Swaps in a minibinder against an Entamoeba BspA family protein

The target was a leucine-rich repeat protein of the BspA family from Entamoeba, possibly just one domain of it.

Target sequence: MCPFTHLTCQEALSILQYFTSRIDFIHFIQTTKKFRNVLEMFTSNPISLFAANGLFPNISTQNLFTKKDRKIPGMKRYVLWYDVNYTRYLKELEHKNTICKHVFYTKEERIKYGNSIPYGVNKIGSHCYELCGDLNELILPTTITSLSEGSFMSCLKLSSIILPTTLCSLPHLCFYDCPLLQHVVLPTTLTLIGDNCFQKCPNLVSVQLPSHLIYLGDSCFYDCYNLTSIVLPSSLTSMGDFCFSRCDNLTTVHLPPKFLFPKYTFYESPNVTATY

Starting binder sequence: KKEIREIFNEVFEEFIQDLRDFLDDDDRDDFDESIKGFDVDSSSVDELFDNFVNGGNRDSQKLVERILRNEEFRKILKDFHLEFLDRVEENEKQ

The predicted pose of the binder on its target:
Amino acid sequence: MCPFTHLTCQEALSILQYFTSRIDFIHFIQTTKKFRNVLEMFTSNPISLFAANGLFPNISTQNLFTKKDRKIPGMKRYVLWYDVNYTRYLKELEHKNTICKHVFYTKEERIKYGNSIPYGVNKIGSHCYELCGDLNELILPTTITSLSEGSFMSCLKLSSIILPTTLCSLPHLCFYDCPLLQHVVLPTTLTLIGDNCFQKCPNLVSVQLPSHLIYLGDSCFYDCYNLTSIVLPSSLTSMGDFCFSRCDNLTTVHLPPKFLFPKYTFYESPNVTATY
Amino acid sequence: KKEIREIFNEVFEEFIQDLRDFLDDDDRDDFDESIKGFDVDSSSVDELFDNFVNGGNRDSQKLVERILRNEEFRKILKDFHLEFLDRVEENEKQ
């Protein structure tokens, strides 16, 4: 017996918003006659209109989920869910009925439009600020929800970072070779710090690892030789190889109970005393 | 018991072949030119690996930069580092 037969059409509509497959919509509306017209209640498509093949006849807002989705003329509103660069975002602003959900800033665009994050950008693209010599202190706005590989790689004058609570991860190489970086404020929302993320940050003295962190990547703090102590949070389940290698001044490491770490985690970190 | 330089050269040849196998034909030619100038003239474990990763000549630094920008190459570099250290440790126990 179908578990949905006790629902009202409004309750069914709420659940159907989370369905992702055309066949699942078809099976749902076939469970009882009261649901046979519930898909006509949708005002926006929950899946690509090409995949839907006419299942949603009364939409006024078109969701475009991939670059293969094309605008159908006559819609009241268009929503682009796939990533667009800032140049494309500016072009879409000329169409007052189009919303871009995910706008990323590229290195080429930063060179053209400047180092300040433009209004409407919510993702920093791969290597976007690599070798940017004008960045001394960084406070990323909460409008930024994602960073990409190497986004601040070799920011040679960067000394201080405050990262927003909208970030769930730091990507690989994000702050690789930031030699003046001393002060980093990591948001409590981080669950992952990628490979080589703070490698070659010799002036990094301390880092407060967030209490919900699950993963530290390979070589994450490799060559952080002024780092003096670290507390691994109890949430940590995995740590990469060489993660604290060549941390000459690292003395105190607090581990979660019975935490297992790779053989060379503290390679060439001669002063480490690990405690549980 | 082998010399540390001999151990490094053996593992380094495996590492270079692993990188080369991942590349297409055009990239292989550029890669082969990049590694021609690389030379190992240190006898300490730390110096041999450091000279490769942080080594002083421009061609070696360009190769390392290419490796670091590619996720698959970073994994190969990590495996090279682990294998080298493991072989040095085993050689010292004998």

Every structure and every verdict on binding here came from prediction, not measurement.

1. The first variant swapped L to F at position 68 and L to W at position 85, and predicted affinity decreased sharply. In the starting binder, L68 on helix 4 had rested against target Y176, while L85 on helix 5 had nestled among target F242, Y264 and Y267. The variant could not be placed reliably on the target. The larger rings may have crowded sites that leucine already filled.

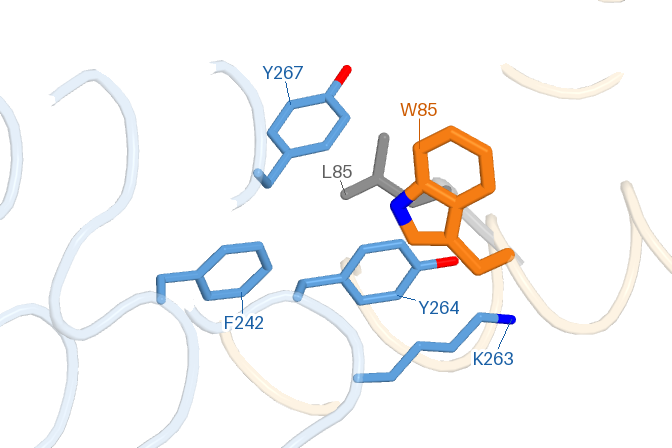
L to W at position 85, overlaid on the earlier pose near target F242, K263, Y264 and Y267, with the old side chain gray, the new one orange and target residues blue. Here and below, any dashes link polar atoms that lie close in one sampled model; a bond that most other predictions lack is treated as absent in the text.

2. Swapping R to A at position 69 and E to W at position 89 had a strongly negative predicted effect. Binder R69 had formed a salt bridge with target E130, and binder E89 with target K263. Neither replacement carried a charge, which may explain why no dependable binding position emerged.

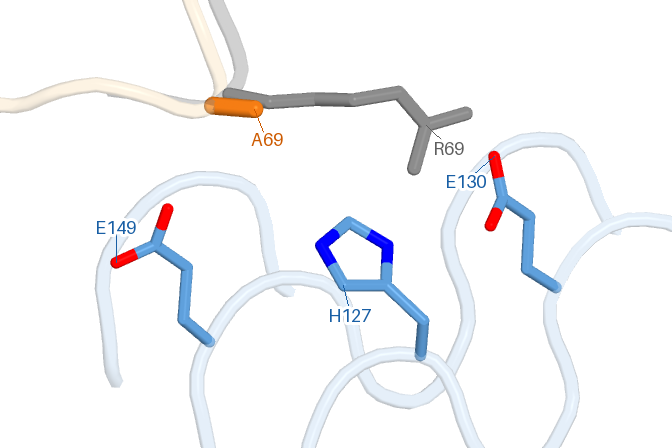
R to A at position 69, near target H127, E130 and E149.

3. With E to V at position 65 and H to M at position 81, predicted affinity increased. Binder E65 had lacked a stable partner, whereas valine lay against target M153. Histidine 81 had touched target Y222 and F242, and methionine kept only F242. Binder L68 also gained target L173, and R69 gained target H127. Better nonpolar packing plausibly helped, though neither swap could be credited alone. This variant became the current lead.

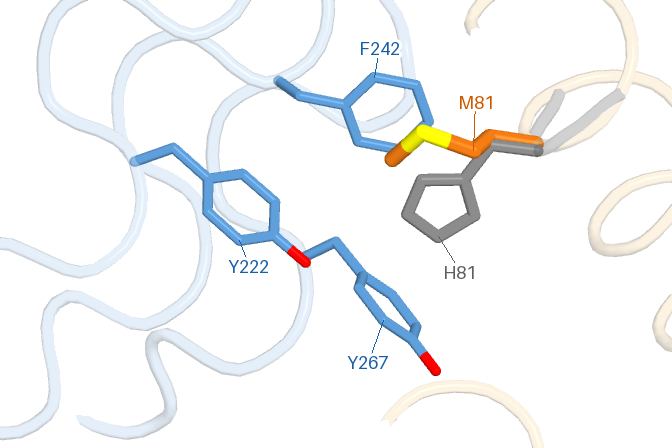
H to M at position 81, near target Y222, F242 and Y267.

4. Next came D to V at position 86 and E to D at position 89, and the predicted effect was heavily negative. Both original binder residues had paired with the positive charge of target K263, and D86 had also hydrogen-bonded to target Y264. The model found no trustworthy arrangement for the variant. Valine offered no polar side chain, and aspartate at 89, though still acidic, may have been too short.

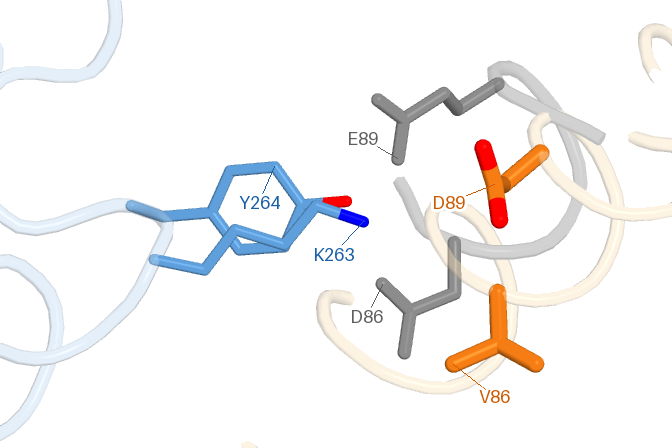
D to V at position 86 and E to D at position 89, overlaid on the earlier pose near target K263 and Y264.

5. The pairing of V to Y at position 64 with D to M at position 86 decreased predicted affinity steeply. Binder V64 had only grazed target Y176, and where tyrosine would sit remained unclear because the complex was too uncertain. Methionine, like valine before it, could not reproduce the salt bridge from D86 to target K263, a possible common cause.

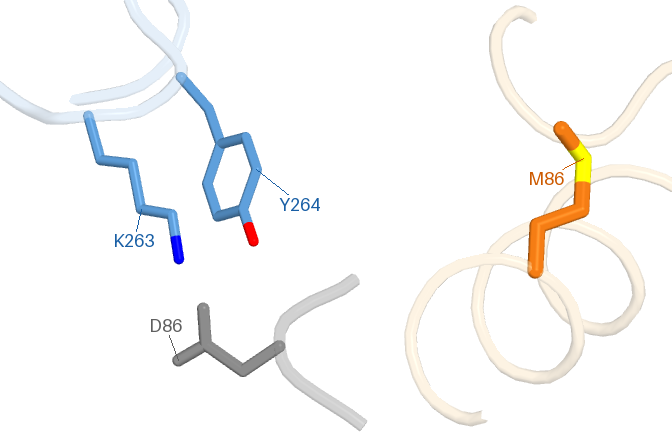
D to M at position 86, overlaid on the earlier pose near target K263 and Y264.

6. For F to Y at position 49 and K to M at position 78, the predicted effect was strongly negative, with no credible complex. Binder F49 had lightly brushed target Y222 and Y267, while K78 had formed salt bridges with target D218 and D241. Methionine resembles lysine in shape but is neutral, so it probably left those acids without a partner. The added hydroxyl at 49 could also have contributed.

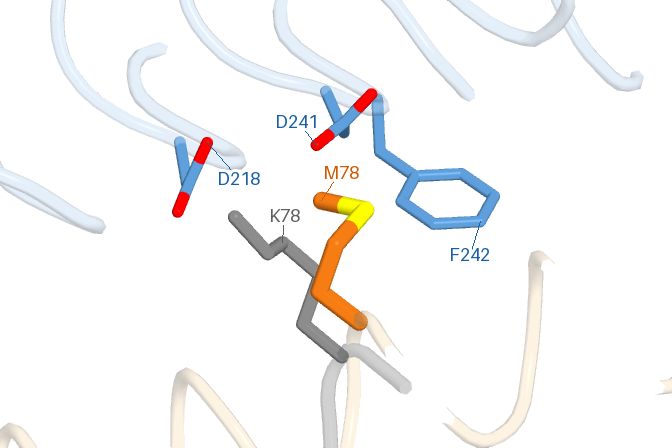
K to M at position 78, overlaid on the earlier pose near target D218, D241 and F242.

7. Predicted affinity decreased greatly after R to T at position 69 and D to F at position 86. Binder R69 had reached target H127 and E130, and D86 had held target K263 and Y264. The variant's placement was again unreliable. As in the second variant, removing charges on both helix 4 and helix 5 may have loosened separate anchors at once.

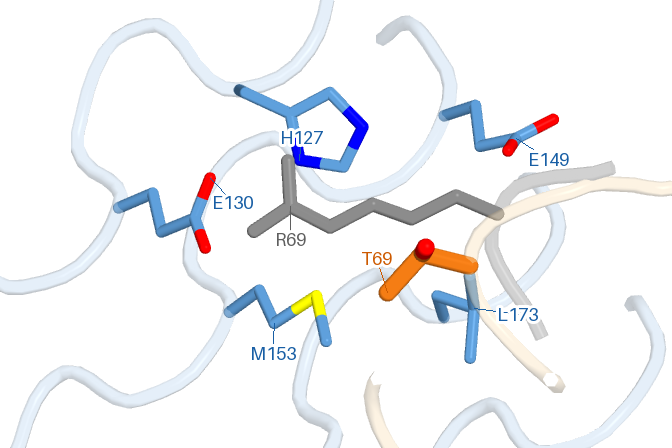
R to T at position 69, overlaid on the earlier pose near target H127, E130 and M153.

8. A variant with D to N at position 46 and L to Q at position 77 had a positive predicted effect. In the current lead, binder D46 on helix 3 had sat close to target E268, acid beside acid. Neutral asparagine made no lasting contact but presumably relieved that repulsion. Position 77 had no regular target partner before or after, and binder Q61 gained a hydrogen bond to target K200. The contribution of each swap was unresolved, and both entered the current lead.

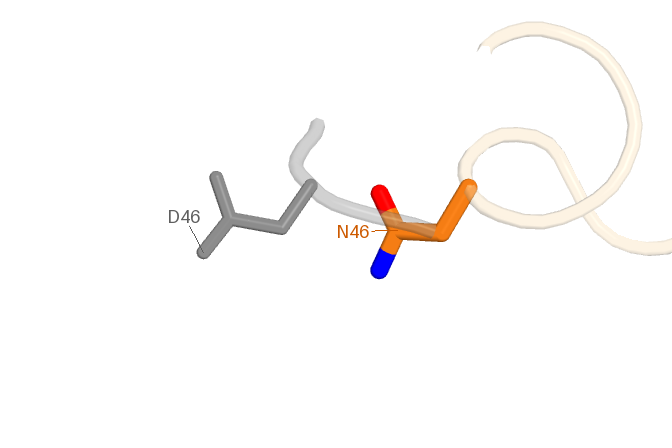
D to N at position 46, with the old binder overlaid on the new pose and no target residue near enough to draw.

9. Swapping F to L at position 12 and D to E at position 27 left predicted affinity essentially unchanged. These binder positions, on helices 1 and 2, made no consistent contact with the target in either form, which fitted the neutral result. The current lead was retained.

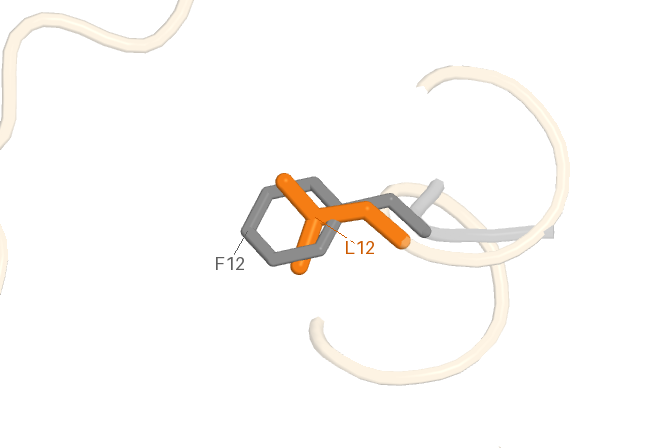
F to L at position 12, with no target residue near enough to draw.

10. The swaps V to W at position 65 and L to V at position 85 brought a large decrease in predicted affinity. Tryptophan spread beyond target M153 onto E130, L131 and S154. Valine still touched target F242, Y264 and Y267, but the backbone hydrogen bond from position 85 to Y264 disappeared. Binder E89 gained contact with Y264, yet Q61 lost target K200 and D50 approached the like-charged target D223. The altered sizes may have shifted the binder, so broader contact did not mean a better fit.

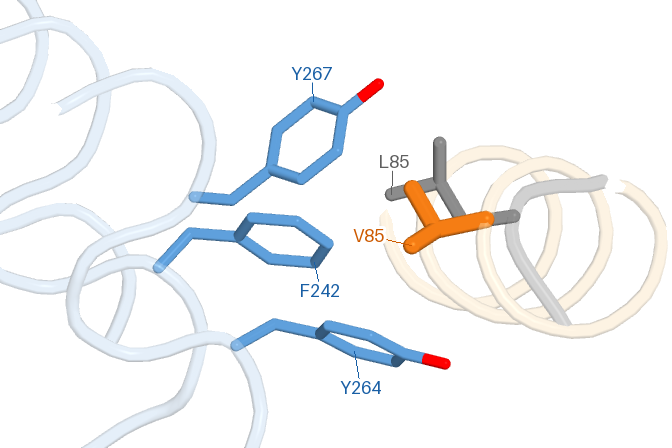
L to V at position 85, near target F242, Y264 and Y267.

11. When N to F at position 54 accompanied L to M at position 68, the predicted effect was very negative. On the binder's helix 3, phenylalanine still lay against target Y222 and R246 but lost asparagine's hydrogen bond to Y222. Methionine kept leucine's neighbors, target L173 and Y176. Despite some new packing elsewhere, binder Q61 lost target K200, and R69 came near the similarly positive target K107. These polar costs may have outweighed the gains.

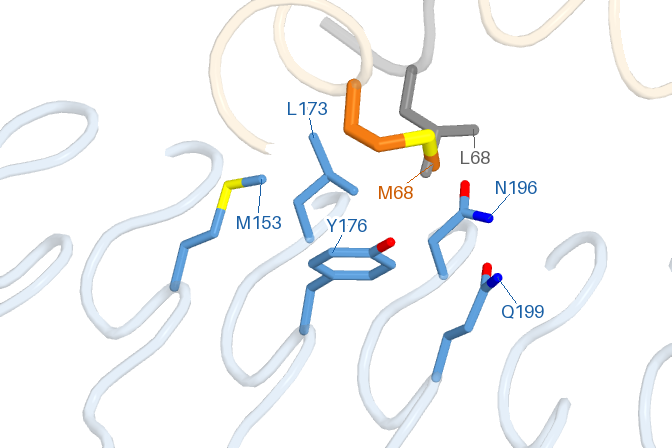
L to M at position 68, near target M153, L173 and Y176.

12. N to F at position 54 returned, now with E to Y at position 89, and predicted affinity decreased. The binder again lost its hydrogen bond to target Y222, and tyrosine merely leaned on target K263 where glutamate had formed a salt bridge. The milder drop than in the previous variant suggested that phenylalanine at 54 did not explain all of that earlier loss.

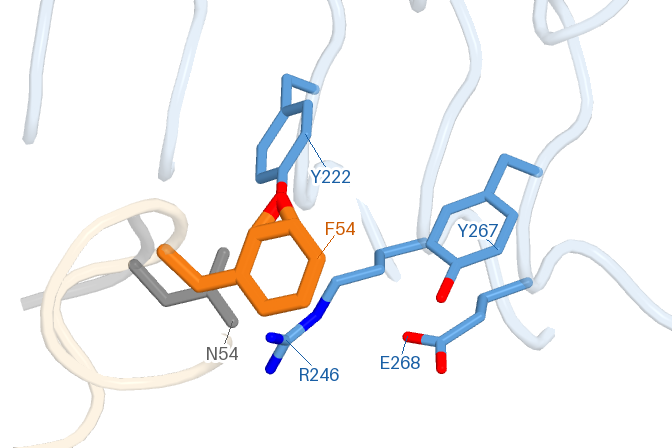
N to F at position 54, near target Y222, R246, Y267 and E268.

13. Introducing D to F at position 50 and R to Y at position 69 had a severely negative predicted effect. Binder D50 had only skimmed target R246 in the current lead, whereas phenylalanine touched target Y222, R246, Y267 and E268. Tyrosine reached target M153 and hydrogen-bonded to E130, but gave up arginine's salt bridge to E130 and hydrogen bond to H127. Binder V65 lost M153 and Q61 lost K200. Aromatic contact apparently could not replace complementary charge.

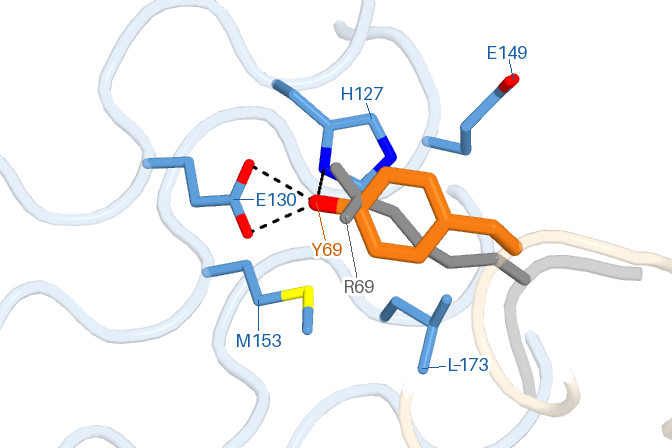
R to Y at position 69, near target H127, E130 and M153.

14. Predicted affinity decreased drastically with L to V at position 68 and R to M at position 74, and the binding geometry became uncertain. Binder L68 had touched target L173 and Y176, and R74 had hydrogen-bonded to target H172. Valine may have filled leucine's space poorly, while methionine lacked arginine's hydrogen-bond donors.

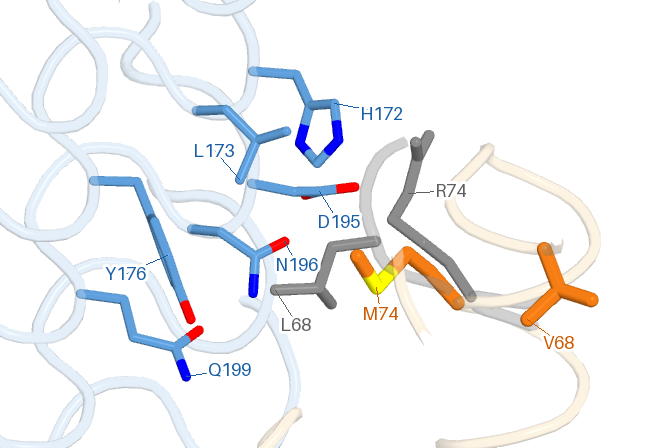
L to V at position 68 and R to M at position 74, overlaid on the earlier pose near target H172, L173 and Y176.

15. Combining Q to W at position 61 with M to R at position 81 produced a large negative predicted effect. Binder Q61 had hydrogen-bonded to target K200, and M81 had rested on target F242. No convincing complex was obtained. Tryptophan lacked glutamine's accepting oxygen, and arginine may have forced a charge into a largely nonpolar site.

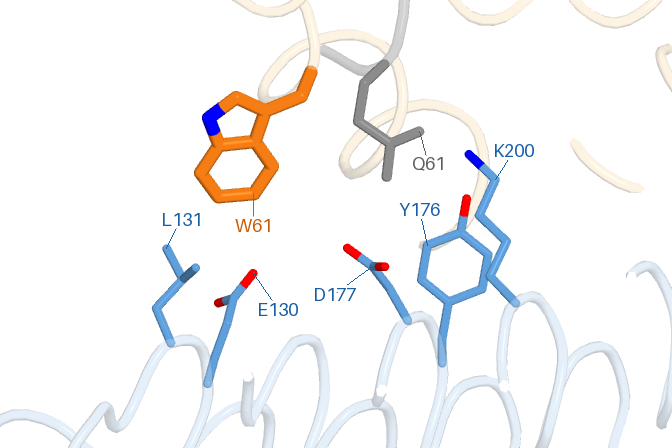
Q to W at position 61, near target Y176, D177 and K200.

16. Under N to D at position 54 and L to K at position 82, predicted affinity decreased. Aspartate gained a salt bridge to target R246, but lost the hydrogen bond to Y222 and lay near the acidic target D223. Lysine kept leucine's contacts with target F242 and Y264 and added a salt bridge to D241. Repulsion and the cost of partly burying a charge may have exceeded the value of the new pairings.

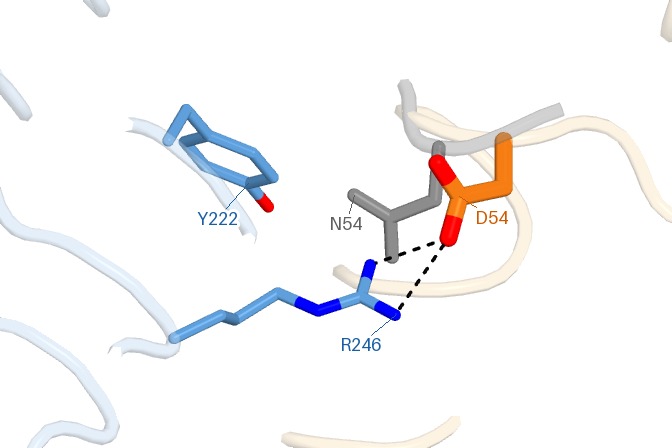
N to D at position 54, near target Y222 and R246.

17. The swaps G to A at position 37 and F to L at position 73 increased predicted affinity. Neither binder position, on helices 2 and 5, engaged the target consistently before or after, so the contacts did not explain the gain. Alanine generally favors helices more than glycine does, making an effect on the binder's fold conceivable. Both swaps were kept.

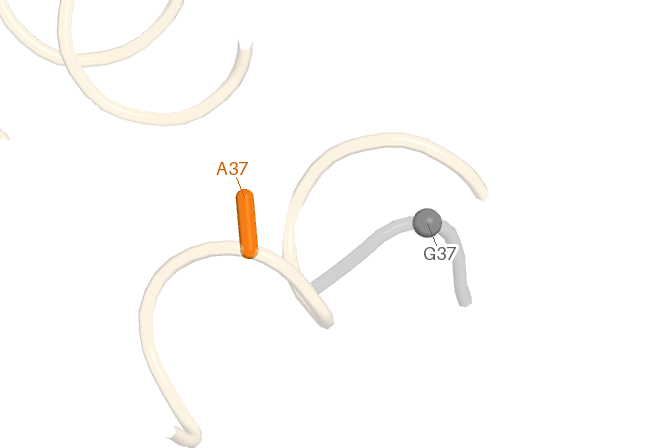
G to A at position 37, with the old binder overlaid on the new pose and no target residue near enough to draw.

That last variant was the best overall, with a confidently modelled interface and far higher predicted affinity than the start. It carried A37, N46, V65, L73, Q77 and M81.

Final binder sequence: KKEIREIFNEVFEEFIQDLRDFLDDDDRDDFDESIKAFDVDSSSVNELFDNFVNGGNRDSQKLVVRILRNEELRKIQKDFMLEFLDRVEENEKQ

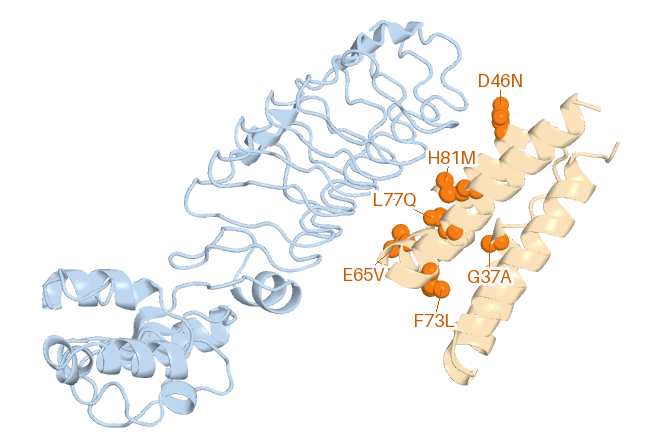
The final complex, with the target pale blue, the binder pale orange and side chains that differ from the start as orange spheres.

Since swaps always came in pairs, the preferences at single positions remained inferences. The predictions favored medium-sized nonpolar side chains at binder M81, L82 and L85, against the aromatic patch of target F242, Y264 and Y267, which F49 also reached in the final model. On helix 4, they favored small V65 against target M153 and leucine at 68 against L173 and Y176.

Around these patches, the predictions favored matched charges: binder R69 with target E130, K78 with D218 and D241, D50 with R246, and D86 and E89 with K263. Binder R74 supplied a hydrogen bond to target H172. Neutral amides suited positions beside target acids, with binder N46 finally hydrogen-bonding to Y267 and E268, and N54 to Q199, K200 and D223. The changes to avoid, by these predictions, were trading salt bridges for uncharged bulk, resizing the interface leucines, putting charges at 81 or 82, and placing acids beside target D223 or E268.